User: What is the target, and where does the antibody sit on it?

Reply: It is bL21, a protein of the bacterial large ribosomal subunit. The site combines a largely hydrophobic stretch of strands with neighbouring loops that carry charged side chains. All structures and outcomes here are computed predictions, and none comes from an experiment.

User: Here are the sequences.

Target: MYAVVETGGAQFTVEEGSLIRIQKIDGASGDKVTLDKVLLISDGDKAEVGRPYIERASVEAELVAQDKADKVMTFRYKRRTKSRRTIGHRQAYTELKITRINAPR

Starting antibody Fv: VH: QVQLQQSGAELMKPGASVKISCKATGYTYTYILAEWVKQRPGHGLEWIGEILPEFNVKHYNEKFKGKATFTADKSSNTAYMQLSSLTSEDSAVYYCARHPWTEGSYAYYWGQGTSVTVSS VL: DIKMTQSPSSMYASLGERVTITCKASQDISNYLNWFQQKPGKSPKTLIYRASNLKDGVPSRFSGSGSGQDYSLTISSLEYEDMGIYYCLQHNGYPFTFGSGTKLEIK

Structure prediction before any mutation:
């Protein structure tokens, strides 16, 4: 069984045990988080498609970490020649562990 | 600008099959549903079904189960509908309609239609 | 199947007149209702989604209202370009179903 959830303006395909990094939300490690913007639930054979969201569906998660994402450096990615590095800013993120997918009834 | 281009008109014999295409261009969405609609003069509009190609999710109107088959080619952003065992009742204009699934719209963009004529 | 009863089936109206077209669902469809316009020889065009939301680029003289089982499309001041056939669609439950259409002509 998997679901597609929306949070922080992004979509995530998840199943129980998945780790995802979302746009930072308030909380501490061990906190329970409910993601109620569920776009799709599938058991592999049948799927329910939201319009855009499936009513009475939710995904439960545990907050496992709060951190900031590293910036991807372009010179390592594509060039043999030296280029000047620009120090960017990191976006904060919250890491969640998916504990349960609640289908409607 | 999102544009939907359907395949051209088809003249078919009874008992044959036809495959209609619907290609989306100018499109930046990751997930887009394709809806299929039938229109005959005097019969209005009928919903045939839908496909969400990214997840290979399909829903058919029971009335068209066994008649219509949906497929898609994600790399070309093209949805397909095959109609089998054609009869004169399958003579119609067939529309694809597509919408960005995650924006809460339904049938936001429409193709130009594909005319299918089944000869007697 | 959710039945959509659309009325009237056809009508004549004058330029500048207020026009109202209705759709009644056989059960509550929770505002999962769209309105479409179709001109002769053209594909349908979406006017209203989720009962009351005006699609981008659609003139503000069009509006949608209603809830539960009863929905309306209103043209506040009819213009010549508004001639065509109007359809509602429910997408609350499978299979999705259209109203039978309303032909709008200017007298």
């Amino acid at each position: 069984m998997y679901a597609v959830v929306e949070t922080g303006g992004a979509q995530f395909t998840v199943e129980e045990g998945s780790l995802i990094r979302i746009q930072k939300i308030d909380g501490a490690s061990g906190d329970k988080v409910t993601l109620d913007k569920v776009l799709l639930i599938s058991d592999g054979d049948k799927a329910e498609v939201g319009r855009p969201y499936i009513e009475r569906a939710s995904v439960e998660a545990e907050l496992v970490a709060q951190d900031k994402a590293d910036k991807v450096m372009t010179f390592r990615y594509k060039r043999r020649t030296k280029s000047r590095r620009t120090i960017g800013h990191r976006q904060a993120y919250t890491e969640l562990k998916i504990t349960r997918i609640n289908a409607p009834r | 600008q999102v544009q939907l281009q359907q395949s051209g008109a088809e003249l078919m014999k009874p008992g044959a099959s036809v495959k209609i295409s619907c290609k989306a261009t100018g499109y930046t969405y990751t997930y887009i549903l394709a809806e299929w609609v039938k229109q005959r003069p005097g019969h209005g509009l009928e919903w045939i079904g839908e496909i969400l190609p990214e997840f290979n999710v399909k829903h058919y109107n029971e009335k068209f189960k066994g008649k219509a088959t949906f497929t898609a080619d994600k790399s070309s952003n093209t949805a397909y509908m095959q109609l089998s065992s054609l009869t004169s009742e399958d003579s119609a204009v067939y529309y694809c309609a597509r919408h960005p699934w995650t924006e809460g719209s339904y049938a936001y963009y429409w193709g130009q239609g594909t005319s299918v004529t089944v000869s007697s | 199947d959710i039945k959509m009863t659309q009325s009237p089936s056809s009508m004549y109206a004058s330029l500048g007149e207020r026009v109202t077209i209705t759709c009644k669902a056989s059960q509550d469809i929770s505002n999962y209702l769209n309105w479409f316009q179709q001109k002769p020889g053209k594909s349908p065009k979406t006017l209203i989604y989720r009962a009351s939301n005006l699609k981008d680029g659609v003139p503000s003289r069009f509006s949608g209202s209603g809830s539960g089982q009863d929905y309306s499309l209103t043209i506040s001041s009819l213009e010549y370009e508004d001639m065509g056939i109007y359809y509602c669609l429910q997408h609350n439950g499978y299979p999705f179903t259209f109203g039978s259409g309303t032909k709008l002509e200017i007298k």

How do they meet?

Reply: I use H: and L: for the heavy and light chains, numbered sequentially, and leave target residues unprefixed. H:Phe55 in CDR-H2 rests on Tyr2, Val4 and Leu40, while H:Val57 and H:His59 meet Ala47. H:Trp101 in CDR-H3 covers Leu39, Leu40 and Val49 and hydrogen-bonds to the Gly50 backbone. H:Tyr31 lies against Gln11. L:Tyr32, L:His91 and L:Phe96 gather around Arg51, with L:Tyr32 also hydrogen-bonding to Glu55.

User: What does H:Val57Ile + H:Trp101Tyr + L:His91Asp do?

Reply: It ranks far worse than the starting design. The substitutions alter contacts with Ala47, the Leu39 patch and Arg51 at once. No reliable pose emerges, so the cause stays open.

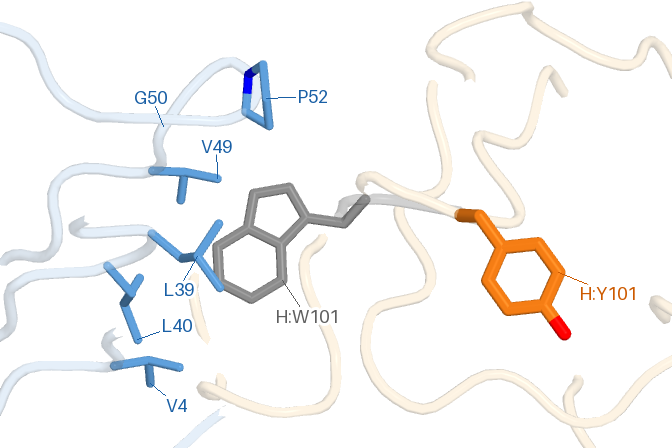
H:Trp101Tyr is overlaid on the earlier pose near Leu39, Val49 and Gly50, with the old side chain gray, the new one orange and target residues blue. Throughout, dashed lines are the polar contacts of just the one model drawn; the discussion ignores those that don't recur across predictions.

User: And H:Leu33Met + H:Trp101Ile + L:Asn92Trp?

Reply: This mutant underperforms in silico. H:Leu33 and L:Asn92 only graze Val49 and Arg51, whereas replacing H:Trp101 removes a broad ring and its hydrogen bond. The new arrangement is too uncertain to assign blame.

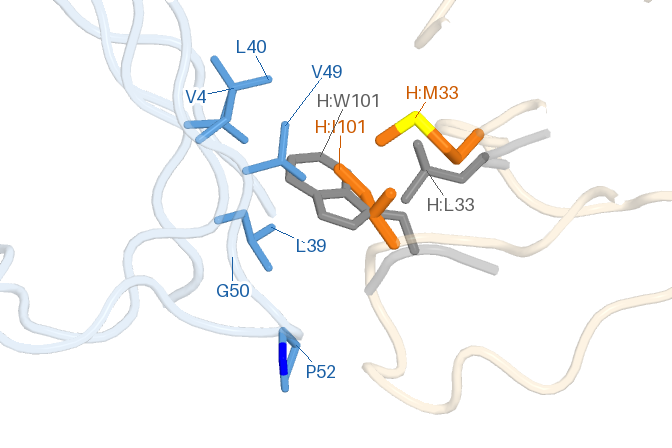
H:Trp101Ile and H:Leu33Met are shown with Leu39, Leu40 and Val49.

User: What about L:Tyr32Asn + L:Phe96Arg?

Reply: The pair is predicted to be very damaging. The mutant cannot be placed with confidence, but it removes the aromatic rings flanking Arg51 and adds a positive charge that could repel it.

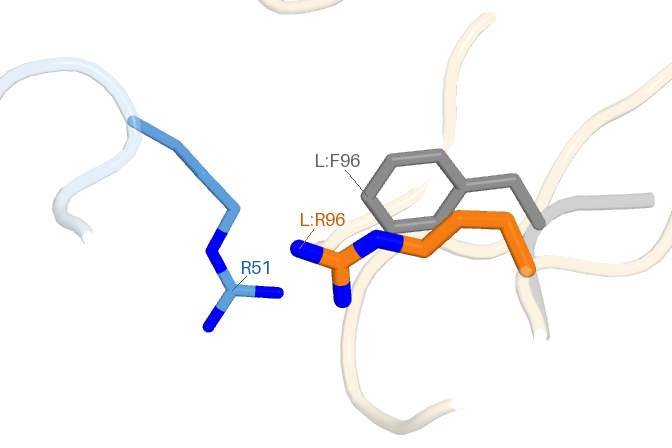
L:Phe96Arg is shown beside Arg51.

User: How does H:Phe55Val + H:Gly104Ile fare?

Reply: It ranks far worse, with no dependable pose. Valine probably cannot span Tyr2, Val4 and Leu40 as phenylalanine does, and isoleucine may crowd CDR-H3 where glycine brushes Pro52.

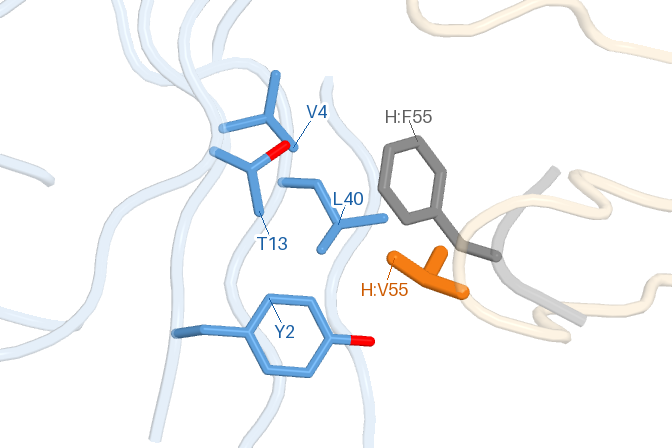
H:Phe55Val is shown with Tyr2, Val4 and Leu40.

User: And H:Val57Trp + L:His91Arg?

Reply: These are expected to hurt badly. Tryptophan may be too large for valine's place against Ala47, and arginine brings like charge to a position whose backbone hydrogen-bonds to Arg51. Both are inferences, since the pose is unresolved.

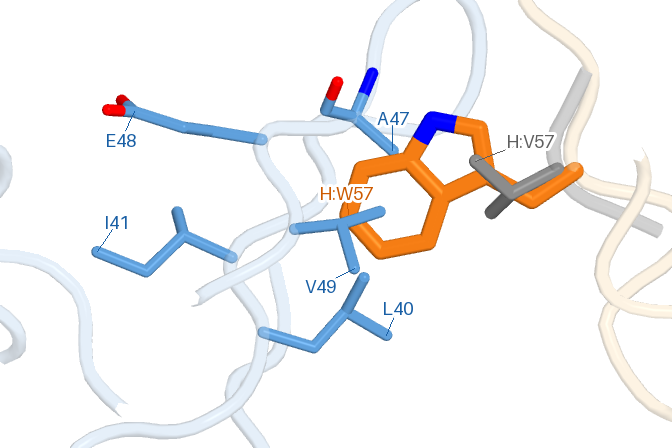
H:Val57Trp is overlaid on the earlier pose near Leu40, Ala47 and Val49.

User: What happens with H:Phe55Arg + H:Gly104Pro?

Reply: The mutant underperforms by a wide margin in silico and has no trustworthy pose. A charge plausibly suits the hydrophobic Tyr2, Val4 and Leu40 surface poorly, and proline restricts a backbone that glycine leaves flexible.

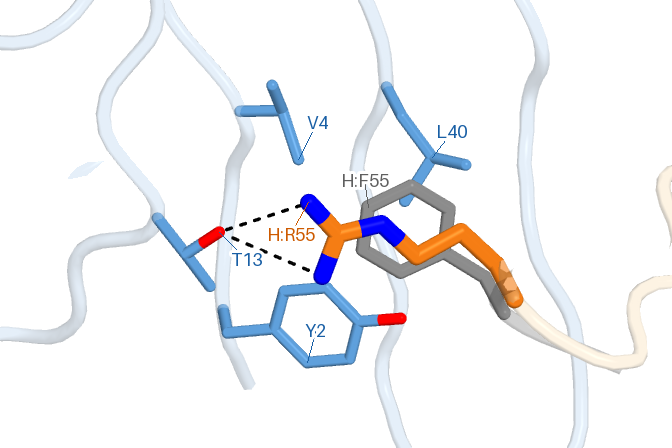
H:Phe55Arg is shown with Tyr2, Val4 and Leu40.

User: What about H:His99Phe + H:Trp101Leu + L:His91Gln?

Reply: It ranks better and becomes the current lead. H:Phe99 lies against Arg51 and Pro52, where histidine makes no lasting contact. H:Leu101 gives up Leu40 and the Gly50 hydrogen bond but fits against Leu39, Val49, Gly50 and Pro52. L:Gln91 only skims Arg51. H:Thr102 and the H:Glu103 backbone gain hydrogen bonds to Glu6, and H:Glu103 meets Tyr53. CDR-H3 seems to settle more closely, though the credit cannot be divided.

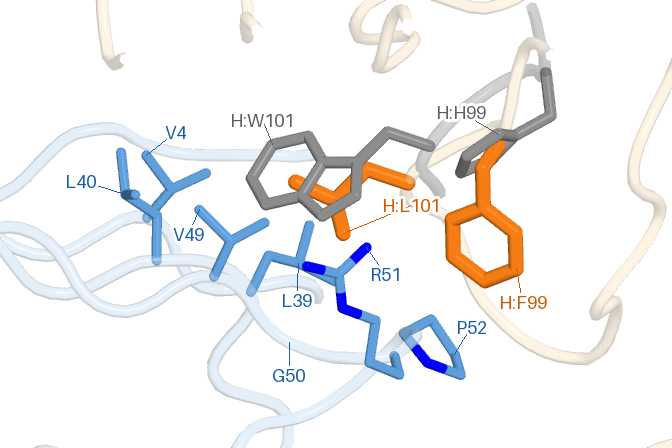
H:Trp101Leu and H:His99Phe are shown with Leu39, Val49, Arg51 and Pro52.

User: From there, H:Ser105Thr + H:Tyr106Phe?

Reply: That ranks worse than the current lead. H:Thr105 still grazes Pro52 and H:Phe106 still leans on it, so the contacts do not explain the drop.

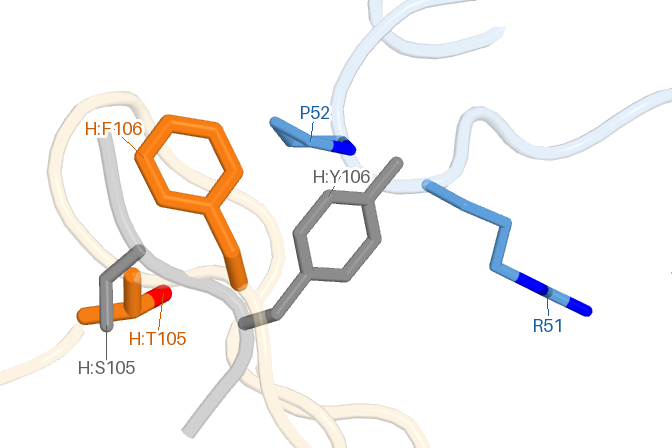
H:Tyr106Phe and H:Ser105Thr are shown with Arg51 and Pro52.

User: And H:Tyr31Phe + H:Leu33Phe + L:Phe96Leu?

Reply: Together they are predicted to be highly damaging. The original residues touch Gln11, Val49 and Arg51, respectively. A ring may crowd Val49, and leucine offers Arg51 no aromatic face, but there is no reliable pose to check.

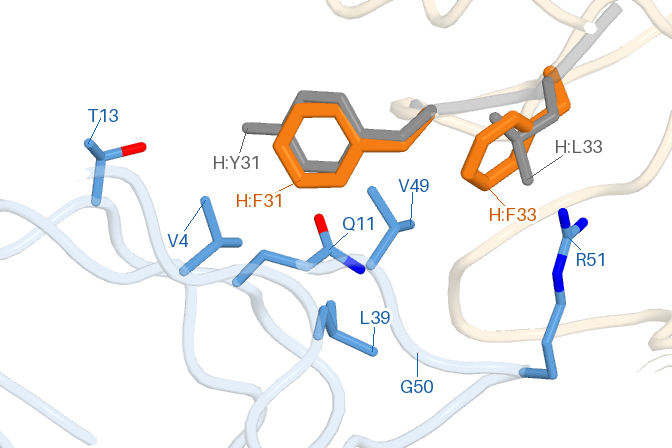
H:Tyr31Phe and H:Leu33Phe are shown with Gln11 and Val49.

User: What does H:Thr102Gly + L:Arg50Lys do?

Reply: It outperforms the current lead in silico and replaces it. Glycine loses threonine's hydrogen bond to Glu6 and lightly touches Glu6, Gln11, Leu39, Pro52 and Tyr53. L:Lys50 in CDR-L2 preserves the salt bridge to Glu55. H:Glu103 trades its Lys37 salt bridge and Tyr53 packing for a backbone hydrogen bond to Tyr53. Glycine may let the loop nestle closer, although neither substitution is isolated.

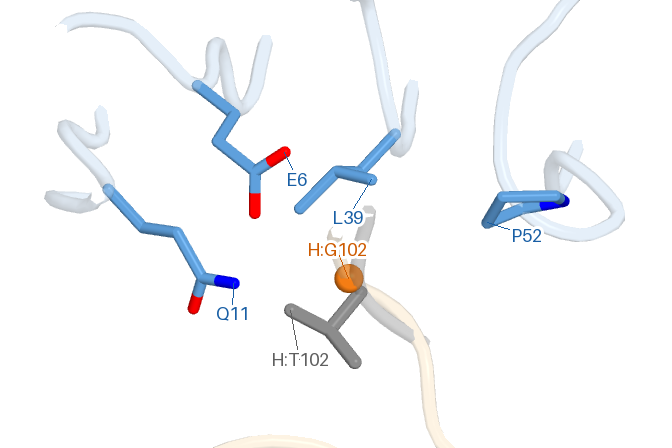
H:Thr102Gly is shown with Glu6, Gln11, Leu39 and Pro52.

User: How about H:Phe55Val + H:Tyr108Val + L:Lys50Arg?

Reply: This is expected to hurt severely, and no convincing pose appears. Valine shrinks the side chain covering Tyr2, Val4 and Leu40, and cannot supply H:Tyr108's hydrogen bond to Arg51. L:Arg50 seems a less likely culprit, since it pairs with Glu55 in the previous lead.

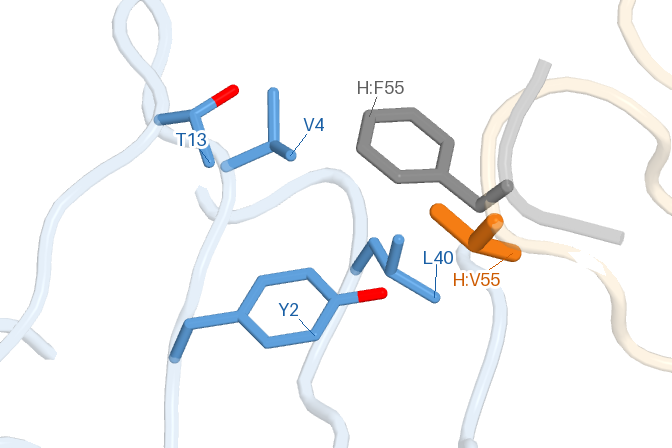
H:Phe55Val is overlaid on the earlier pose near Tyr2, Val4 and Leu40.

User: And H:Leu101Phe + H:Gly102Thr?

Reply: It ranks far worse. H:Phe101 keeps leucine's Val49 contact and backbone hydrogen bond to Gln11, and adds Leu39. However, H:Thr102 has no stable contact, H:Leu33 leaves Val49, and H:Glu103 loses its backbone bonds to Glu6 and Tyr53. The extra bulk may displace the loop, outweighing new contacts elsewhere with Glu6 and Arg51.

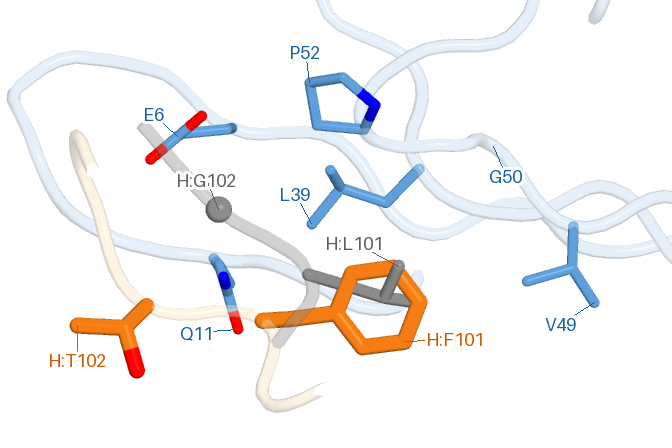
H:Leu101Phe and H:Gly102Thr are shown with Glu6, Gln11, Leu39 and Val49.

User: What about H:Leu101His + L:Tyr32Phe + L:Lys50Thr?

Reply: The combination is predicted to be strongly damaging. Histidine reaches Leu39 and bonds to the Gly50 backbone, but gives up Val49 and Gln11. L:Phe32 stays against Glu55, while L:Thr50 loses the salt bridge to it. H:Glu103 also loses its Tyr53 bond. These losses may add up.

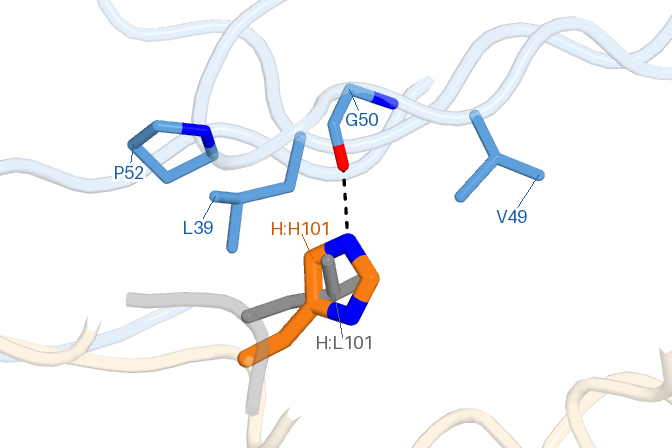
H:Leu101His is shown with Leu39, Val49 and Gly50.

User: How does H:Tyr31Leu + L:Gln91Asp fare?

Reply: It is predicted to be advantageous and becomes the current lead. H:Leu31 swaps tyrosine's Gln11 packing for light contact with Val4, Gln11 and Leu39. L:Asp91 sits more firmly against Arg51, whose charge plausibly suits it. H:Thr30 now hydrogen-bonds to Gln11, H:Phe55 reaches Thr13 and H:Leu101 meets Pro52. The H:Tyr108 bond to Arg51 and the L:Lys50 salt bridge disappear. Either substitution could drive the gain, and L:Asp91's presence in an earlier poorly ranked mutant shows that context matters.

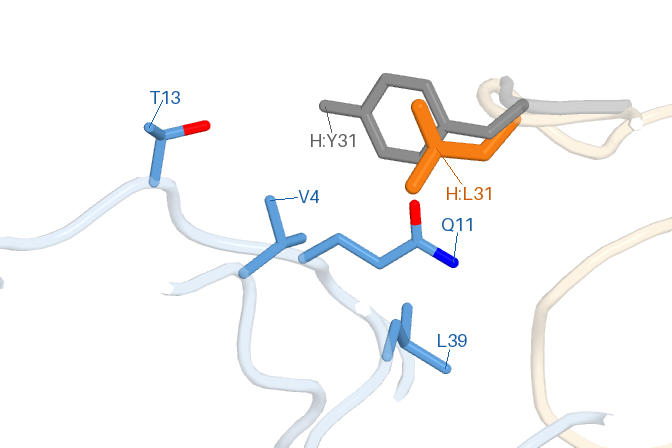
H:Tyr31Leu is shown with Val4, Gln11 and Leu39.

User: And H:Leu101Tyr + L:Tyr94Phe?

Reply: This mutant underperforms heavily in silico. H:Tyr101 keeps leucine's contacts and adds Leu39 and Gly50, but H:Glu103 loses its backbone bond to Glu6. L:Phe94 lacks the hydroxyl that hydrogen-bonds to Arg51. Those losses may matter more than the added contacts, which include new bonds to Tyr53.

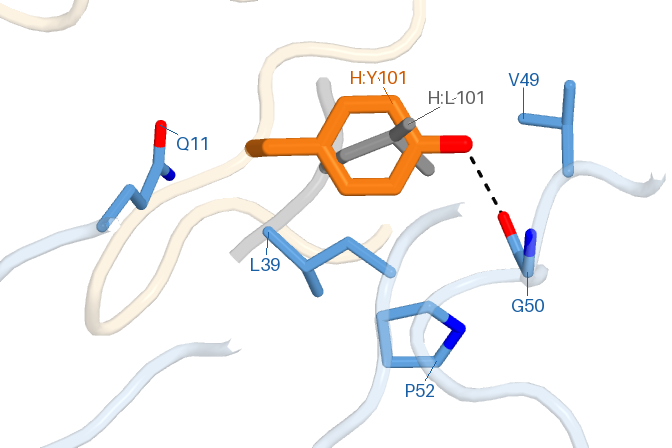
H:Leu101Tyr is shown with Leu39, Val49, Gly50 and Pro52.

User: What does H:Leu33Ile + H:Leu52Arg + H:Ser105Gly do?

Reply: It ranks far worse, and its pose is uncertain. It reshapes the side chain against Val49, puts a charge where leucine brushes hydrophobic Leu40, and may loosen the loop near Pro52. Any of these could contribute.

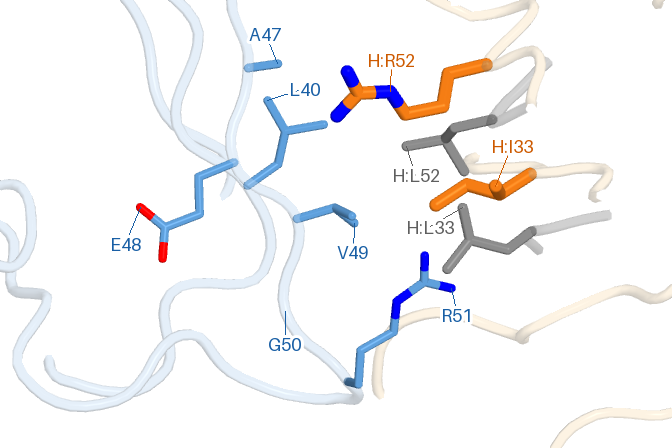
H:Leu52Arg and H:Leu33Ile are shown with Leu40, Ala47 and Val49.

User: How about H:Phe55Lys + H:Leu101Ile + L:Tyr32Phe?

Reply: These are expected to hurt. H:Lys55 keeps Tyr2 and Leu40 and hydrogen-bonds to Thr13, but loses Val4. H:Ile101 exchanges Val49 for Leu39, and L:Phe32 retains its packing but cannot hydrogen-bond to Glu55. The restored L:Lys50 salt bridge apparently does not compensate.

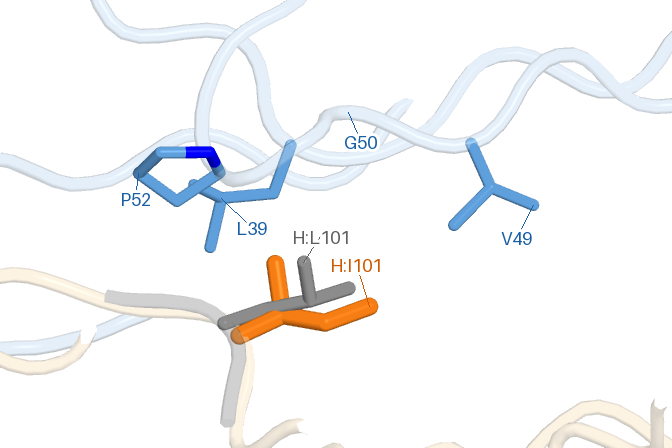
H:Leu101Ile is shown with Leu39, Val49 and Pro52.

User: And H:Phe55Val + H:Leu101Gln?

Reply: The mutant ranks far worse. H:Val55 keeps Tyr2 and Leu40 but misses Val4 and Thr13. H:Gln101 bonds to the Leu39 and Gly50 backbones while abandoning Val49 and Pro52, and H:Thr30 loses Gln11. The new polar contacts seem a poor exchange for hydrophobic cover.

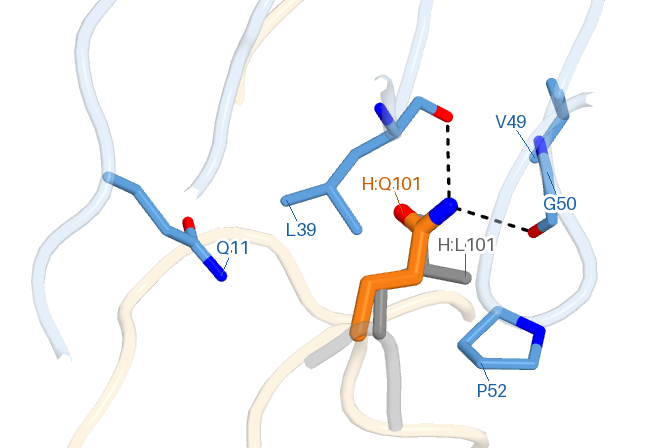
H:Leu101Gln is shown with Leu39, Val49, Gly50 and Pro52.

User: Which design is best overall?

Reply: The one carrying H:Tyr31Leu + H:His99Phe + H:Trp101Leu + H:Thr102Gly + L:Arg50Lys + L:His91Asp. It ranks far better than the start, with a confidently modelled interface.

Final sequence: VH: QVQLQQSGAELMKPGASVKISCKATGYTYTLILAEWVKQRPGHGLEWIGEILPEFNVKHYNEKFKGKATFTADKSSNTAYMQLSSLTSEDSAVYYCARFPLGEGSYAYYWGQGTSVTVSS VL: DIKMTQSPSSMYASLGERVTITCKASQDISNYLNWFQQKPGKSPKTLIYKASNLKDGVPSRFSGSGSGQDYSLTISSLEYEDMGIYYCLQDNGYPFTFGSGTKLEIK

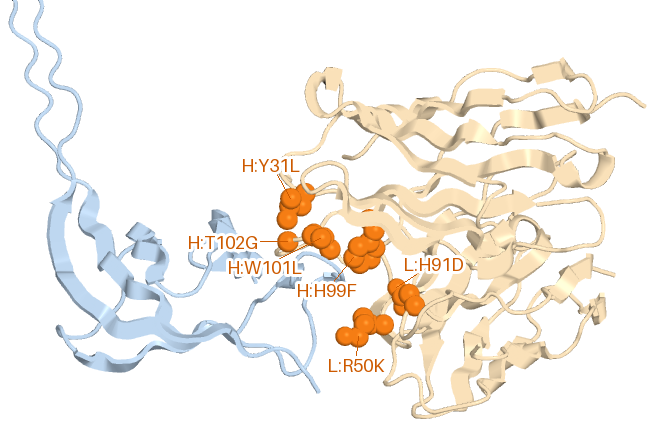
The whole final complex is shown with the target pale blue, the binder pale orange and side chains that differ from the start as orange spheres.

User: So what does this target want from a binder?

Reply: The predictions favor hydrophobic cover on the strands: H:Phe55 across Tyr2, Val4, Thr13 and Leu40, a compact H:Val57 at Ala47, and H:Leu33 and H:Leu101 at Val49. Around Arg51 they favor acidic and aromatic partners, with salt bridges from H:Glu35 and H:Glu50, packing from H:Phe99, L:Tyr32, L:Asp91 and L:Phe96, and a hydrogen bond from L:Tyr94. H:Gly102 appears to suit a close-fitting CDR-H3 whose backbone bonds to Gln11, Glu6 and Tyr53.

They disfavor small or charged replacements for H:Phe55, rings or polar side chains in place of H:Leu101, positive charge beside Arg51, and loss of the hydroxyls on L:Tyr32 and L:Tyr94. Because the substitutions all come in combinations, each preference remains an inference.